# Shaping a minibinder for a Paraburkholderia response regulator

The target is a response regulator receiver domain-containing protein from Paraburkholderia.

Target sequence: MTMTHTMPAIRVLLVDDNADATAALGTLLELEGHEVKRAQSGPDALSIVESFTPDVALIDITMPGMDGIELAQLLRLRAQCSQTKLVALTGYTDAASRFQTDERVFDCHLTKPLSLDDLADVMRRS

Starting binder sequence: HEEEEEEEEEEESLSVEILAELIREVREEIESSGGDIDEEELLEFLREFRRRHRLSDSQMRYLERLARKLIKYFRRKRAQ

The two are predicted to dock like this:
Amino acid sequence: MTMTHTMPAIRVLLVDDNADATAALGTLLELEGHEVKRAQSGPDALSIVESFTPDVALIDITMPGMDGIELAQLLRLRAQCSQTKLVALTGYTDAASRFQTDERVFDCHLTKPLSLDDLADVMRRS
Amino acid sequence: HEEEEEEEEEEESLSVEILAELIREVREEIESSGGDIDEEELLEFLREFRRRHRLSDSQMRYLERLARKLIKYFRRKRAQ
């Protein structure tokens, strides 16, 4: 029996209606060895988590339709996502200050544009 | 060992937007070349990319490593 199979991947869900942003970020994370699923809407994300339990979810809270805060609340209700780290992504406006009453559902908040340091911080936190 | 030291030298963080541009351009090159980018083409691409974004030596060392990983990644995706 070998113990040297691939390192455990962190399972990442990216939720952002901007396809270019999720494609680039997803590729970067996959190169670091993570398993990544990308959703462009809240309903799409909810469908994905039926068969994919993320360790970390990066959620844009300003998406049209079901907003990111609503998605995070629904994820918190799912027992299989009870250990999922929920990270809010806010735009280049002061959206984080406008949603502070809802921040209890998120474990942390990041402001776009993201940096490599931002990613490293959220991927290492337990 | 030496790669670990280069990672520590990467203290000034690159934006995801510059990384996204690199990722898109490498993907497009692999798709247009049929998966074949030689070393000379890669180095010329990186020199132009550095000039365009006015990147430091340490940022370019990171991007060189990333570009080489991207080439392998996109070749694998193309072969599937």

All structures and binding effects described here are computed, and none is measured.

## Helices 2 and 4 of the binder

Step 1 makes two mutations in the binder, A to M at position 20 and I to V at position 23. One would expect this variant to bind the target more tightly than the starting design. Both positions lie in helix 2. Where A20 only grazes target A24, the longer, flexible M20 lies against target A21, A24 and L25. V23 keeps isoleucine's contacts with target A24 and T27 and adds L28. Fuller coverage of this largely nonpolar helical surface probably explains the gain, though neither mutation can be credited separately. The variant becomes the working design.

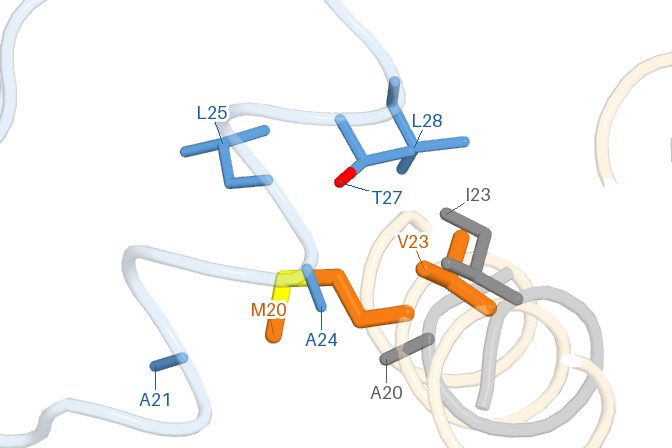
A to M at position 20 and I to V at position 23 beside target A21, A24, L25, T27 and L28, with old side chains in gray, new ones in orange and target residues in blue. Throughout, dashed lines are the polar contacts of just the one model drawn; the description keeps to bonds found in a majority of the models.

Step 2 changes L to Y at position 70, in helix 4. The modeled complex suggests that this greatly loosens binding relative to the working design. L70 rests against target L31, whereas the tyrosine variant cannot be placed reliably on the target. A rigid ring with a polar tip may be a poor fit where two leucines meet. L70 stays.

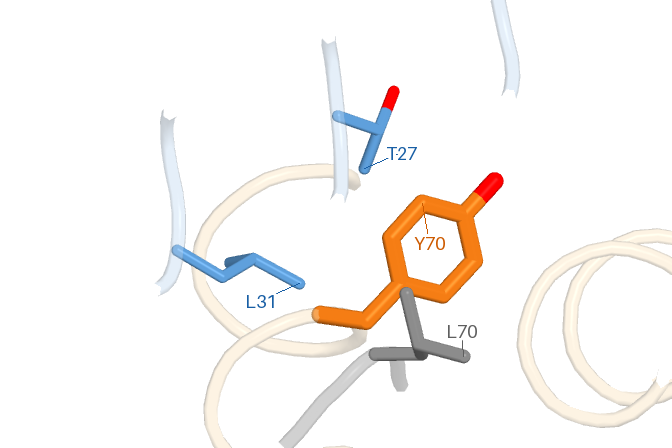
L to Y at position 70, with target T27 and L31.

Step 3 changes E to R at position 17, in helix 2. With this mutation, the complex is predicted to form far less readily. E17 only brushes target P113, and arginine finds no lasting partner, so the contacts alone do not explain so large a loss. The charge reversal may matter, perhaps through repulsion from target K112. The working design keeps E17.

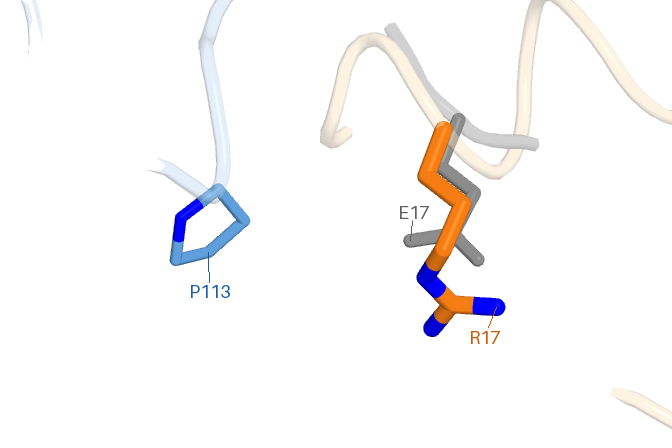
E to R at position 17, with target P113.

Step 4 combines V to E at position 16, E to Q at position 17 and L to F at position 19. Engineered into the working design, these mutations loosen predicted binding sharply. Binder V16 makes a backbone hydrogen bond with target L114 and nestles among L114, S115, L116 and L119. Binder L19 meets target L28 and L116, while E17 skims target P113. The variant has no dependable bound arrangement. Placing a charge among leucines is a plausible cause, but any of the three mutations could contribute, and none is kept.

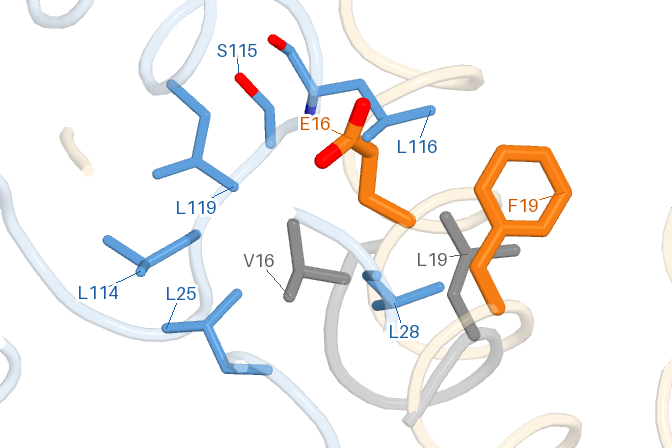
V to E at position 16 and L to F at position 19, overlaid on the earlier design's pose, with target L25, L28, L114, S115, L116 and L119.

Step 5 makes the mutation L to F at position 19 alone. Applied to this binder, it is predicted to yield a much looser complex. The fit of L19 against target L28 and L116 gives way to an uncertain placement, suggesting too little room for an aromatic ring. Phenylalanine is thus enough to cause a large loss, so step 4 says little about its other two mutations. The working design is unchanged.

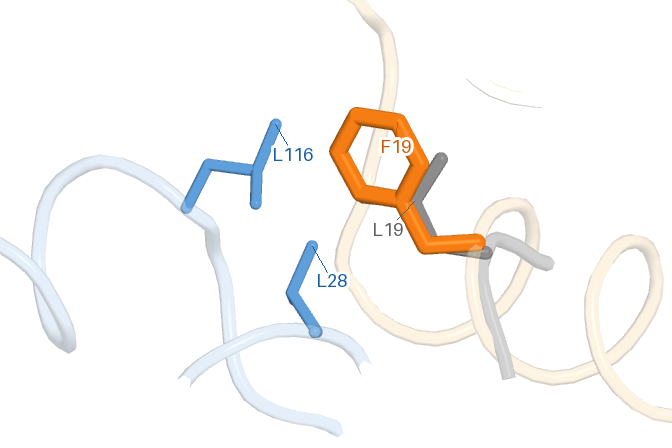
L to F at position 19, with target L28 and L116.

## Position 73 and the nonpolar contact surface

Step 6 changes Y to F at position 73, in helix 4. In the prediction, this mutant looks like a wash. Y73 lies against target T27 and L31 and hydrogen bonds to target E30. Phenylalanine lacks the hydroxyl for that bond but still touches T27, E30 and L31, which suggests that the ring supplies most of what this position contributes. With nothing gained, Y73 remains.

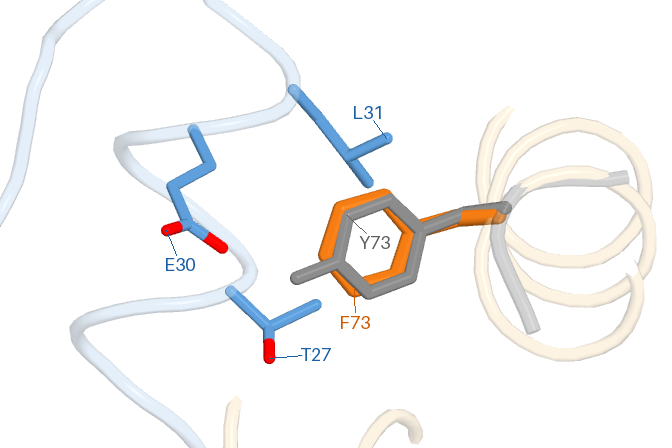
Y to F at position 73, with target T27, E30 and L31.

Step 7 brings together E to A at position 12, V to I at position 16 and F to Y at position 74. One would expect this variant to bind far more weakly than the working design. The contacts do not reveal why. Loop position 12 has no stable partner in either form, I16 keeps valine's backbone bond and neighbors, and either ring at position 74 only grazes target T27. Isoleucine's extra carbon might crowd a snug site, but its effect is not isolated. All three mutations are dropped.

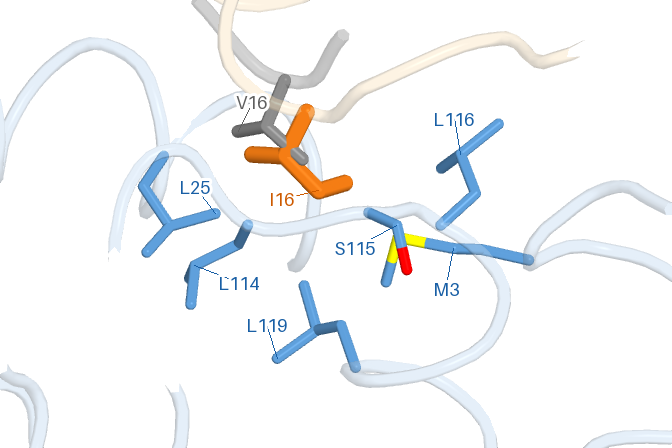
V to I at position 16, with target M3, L25, L114, S115, L116 and L119.

Step 8 pairs V to A at position 23 with Y to L at position 73. Modeling suggests that the pair loosens binding greatly. In the working design, V23 covers target A24, T27 and L28, while Y73 engages target T27, E30 and L31. The variant settles into no clear position. Shrinking both side chains may leave the surface around target T27 poorly covered, though the share of each is unknown. V23 and Y73 are retained.

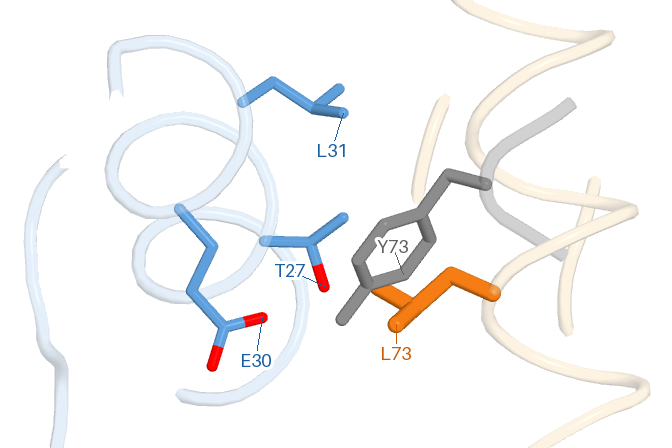
Y to L at position 73, with target T27, E30 and L31.

Step 9 changes E to D at position 12, V to D at position 16 and M to R at position 20. If the binder undergoes these mutations, its complex is expected to form much less readily. E12 has no regular contact to lose, but V16 sits among target L114, L116 and L119, and M20 covers target A21, A24 and L25. No trustworthy bound structure emerges for the variant. Charged groups are costly to pull out of water, and these nonpolar patches probably offer little in return. The working design stands.

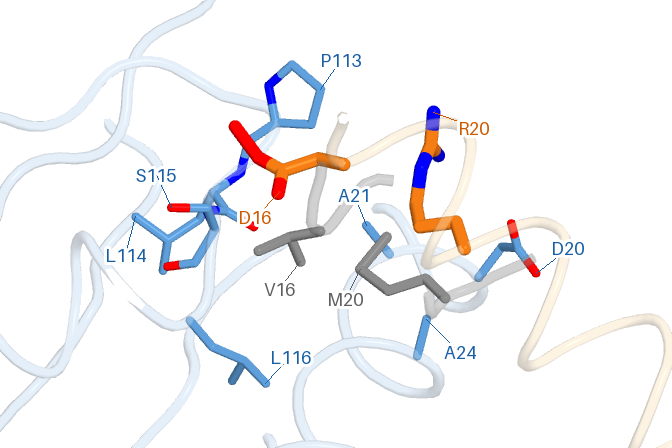
V to D at position 16 and M to R at position 20, with target D20, A21, A24 and P113 through L116.

Step 10 changes Y to N at position 73. Built into the working design, this mutation greatly weakens computed binding. The short, polar asparagine hardly reaches target T27 and L31, and the hydrogen bond to E30 is gone. Binder K69 gains contact with target L31 without making up the loss. Since phenylalanine gives up the same hydrogen bond at no apparent cost, the missing ring is the likelier cause. Y73 stays.

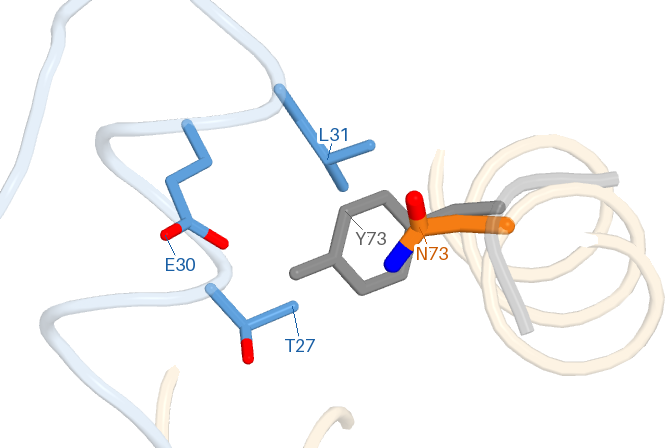
Y to N at position 73, with target T27, E30 and L31.

Step 11 combines S to T at position 15, Y to K at position 62 and L to E at position 70. Together they are predicted to yield a far looser binder. Beforehand, loop residue S15 lightly touches target L114, Y62 of helix 4 skims target L116, and L70 leans on target L31. Afterward, the binder's placement is uncertain. Setting charges beside target leucines is a reasonable explanation, although the mutations cannot be separated here. None is carried forward.

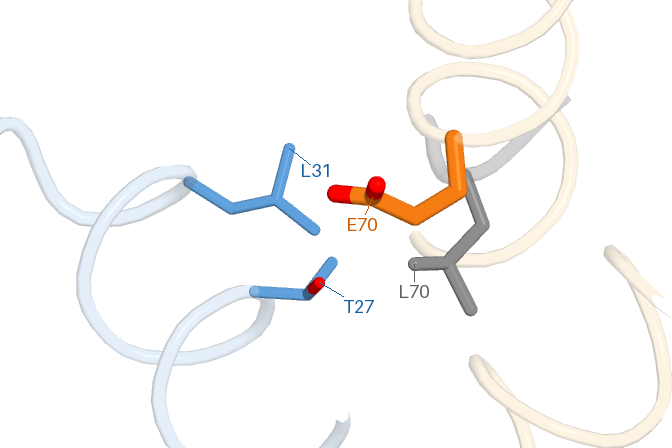
L to E at position 70, overlaid on the earlier design's pose, with target T27 and L31.

## Along helix 2

Step 12 changes L to A at position 19. In predicted binding, this mutant looks like an improvement. Despite its size, alanine still contacts target L28 and L116, just as leucine does. Read alongside step 5, this gives a trend: alanine is favored over leucine, and leucine over phenylalanine. The space is probably tight, so that a small side chain lets the helix sit more comfortably. A19 joins the working design.

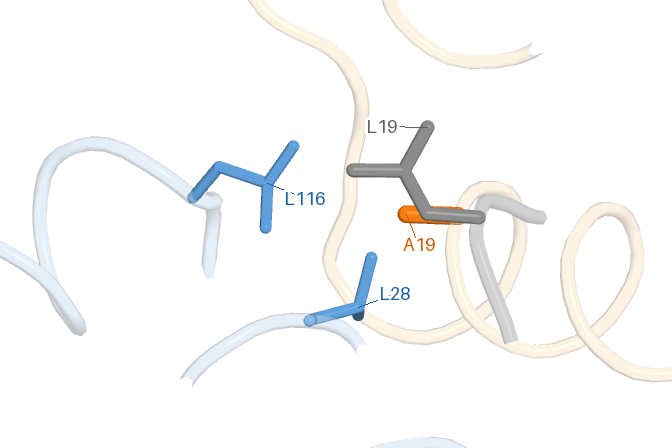
L to A at position 19, with target L28 and L116.

Step 13 pairs A to D at position 19 with Y to H at position 73. One would expect this variant to bind much more weakly than the working design. The contacts of A19 with target L28 and L116, and of Y73 with target T27, E30 and L31, give way to a poorly defined complex. Aspartate would put a charge between leucines, and histidine offers a smaller, more polar ring. Either or both could be responsible, and neither is kept.

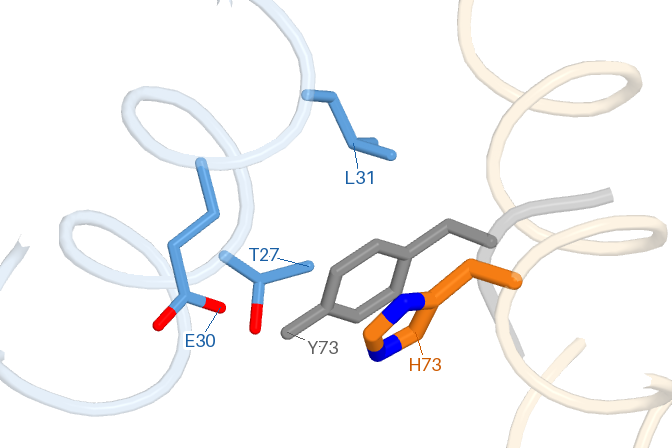
Y to H at position 73, with target T27, E30 and L31.

Step 14 changes E to A at position 4, E to G at position 11 and R to L at position 24. The modeled complex suggests that this set tightens binding. Positions 4 and 11, in helix 1, make no persistent contact before or after. In helix 2, R24 only brushes target D20 and A24, whereas L24 sits firmly against them. This closer fit is the most visible explanation, but indirect effects of removing two glutamates cannot be excluded. All three mutations enter the working design.

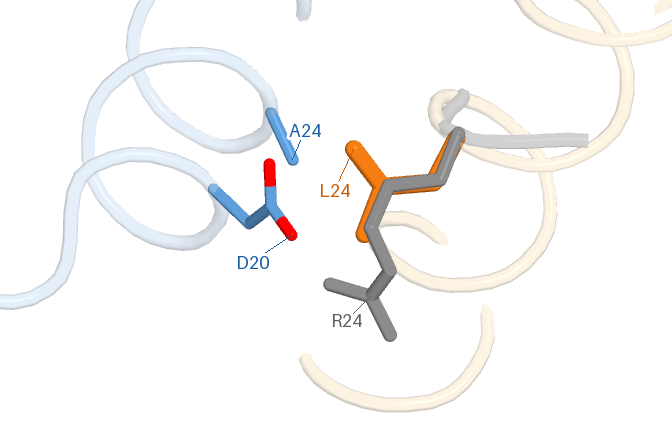
R to L at position 24, with target D20 and A24.

## The binder's loop and its flanking helices

Step 15 changes S to T at position 15 and S to E at position 32. With these mutations, the complex is predicted to form about as readily as before. S15 lightly touches target L114, S115 and L116, and threonine extends that touch to P113, while binder V16 loses its contact with target S115. Position 32, in helix 2, has no regular partner either way. The tolerance of threonine here points to positions 62 and 70 as the likelier sources of the loss in step 11. Both serines remain.

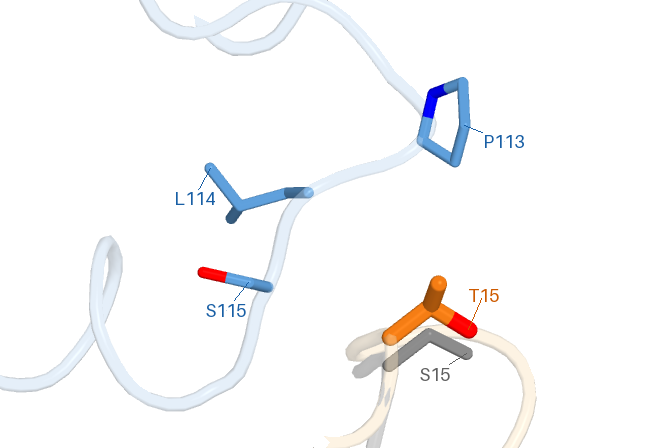
S to T at position 15, with target P113, L114 and S115.

Step 16 changes S to D at position 13 and L to N at position 14, both in the loop. Engineered into the working design, they loosen modeled binding severely. S13 lies at the fringe of target S115, L116 and D117, while L14 both rests on target L116 and shares a backbone hydrogen bond with it. The variant has no reliable placement. Aspartate may repel target D117, and asparagine may remove the nonpolar support for the backbone pairing. Both mutations are discarded.

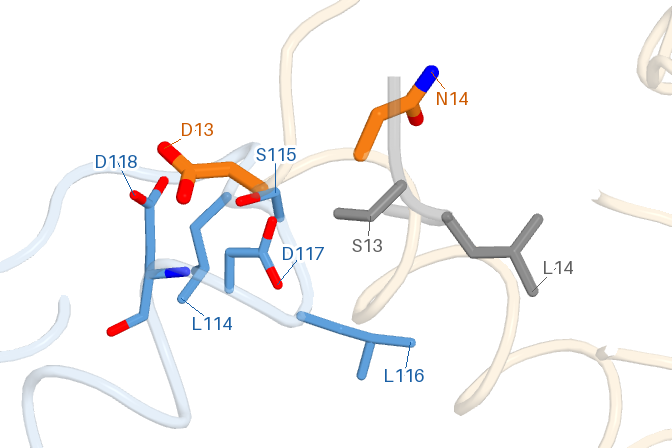
S to D at position 13 and L to N at position 14, overlaid on the earlier design's pose, with target L114 through D118.

Step 17 pairs V to Q at position 16 with V to Y at position 23. Applied to this binder, they are expected to yield a far weaker complex. V16 fits among target L114, S115, L116 and L119, and V23 against target A24, T27 and L28, but the replacements cannot be positioned with confidence. Glutamine may be too polar for the first site, tyrosine too bulky for the second, or both. The valines stay.

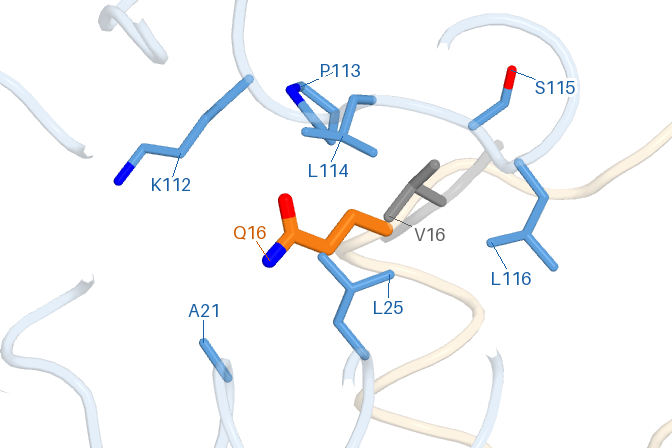
V to Q at position 16, with target A21, L25 and K112 through L116.

Step 18 changes E to D at position 7, in helix 1. In the computation, this mutant looks about even with the working design. Neither residue holds a contact with the target, and the charge is conserved, which probably explains the indifference. E7 is kept.

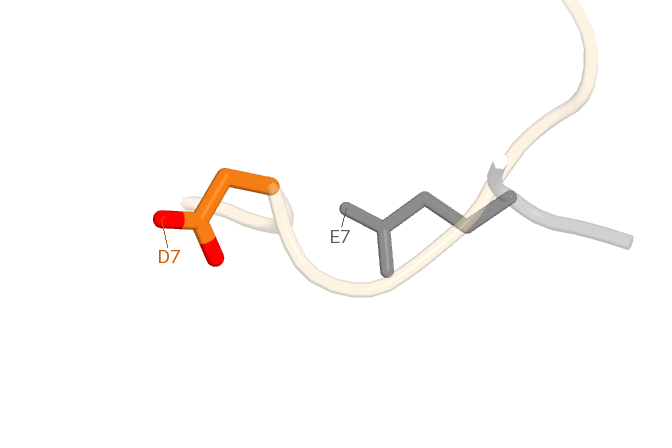
E to D at position 7, with the old binder overlaid on the new pose and no target residue near enough to draw.

## What the target wants from a binder

The best design carries the mutations from steps 1, 12 and 14, giving it A4, G11, A19, M20, V23 and L24. It is predicted to bind far better than the starting design, through a confidently modeled interface.

Final binder sequence: HEEAEEEEEEGESLSVEIAMELVLEVREEIESSGGDIDEEELLEFLREFRRRHRLSDSQMRYLERLARKLIKYFRRKRAQ

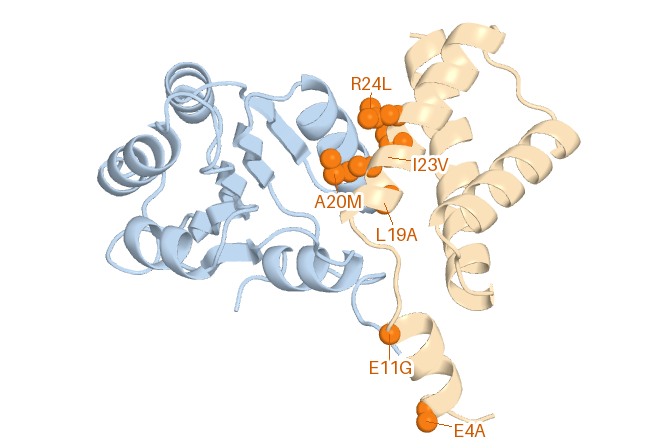
The whole final complex, with the target in pale blue, the binder in pale orange and side chains that differ from the start as orange spheres.

The predictions favor a binder that pairs its backbone with the target's and surrounds that pairing with well-sized nonpolar side chains. Binder L14 and V16 supply the backbone hydrogen bonds, to target L116 and L114 respectively. Every variant that replaces V16 fares much worse, although each also carries other mutations.

Along helix 2, the favored pattern is a small alanine at position 19 against target L28 and L116, a long methionine at 20, a compact valine at 23 and a leucine at 24. At the edges, binder E17 rests on target P113, and binder R27 forms a salt bridge with target D20 whose contribution is untested. On helix 4, Y62 meets target L116, L66 meets target L28, and K69 and L70 meet target L31. Position 73 does best with tyrosine or phenylalanine, and its hydrogen bond appears dispensable.

The predictions disfavor phenylalanine at position 19, tyrosine at 70, arginine at 17 and asparagine at 73, each on its own. The combined mutations also caution, less directly, against charged or polar side chains at positions 14, 16, 19, 20 and 70, where the target presents mostly leucines and alanines.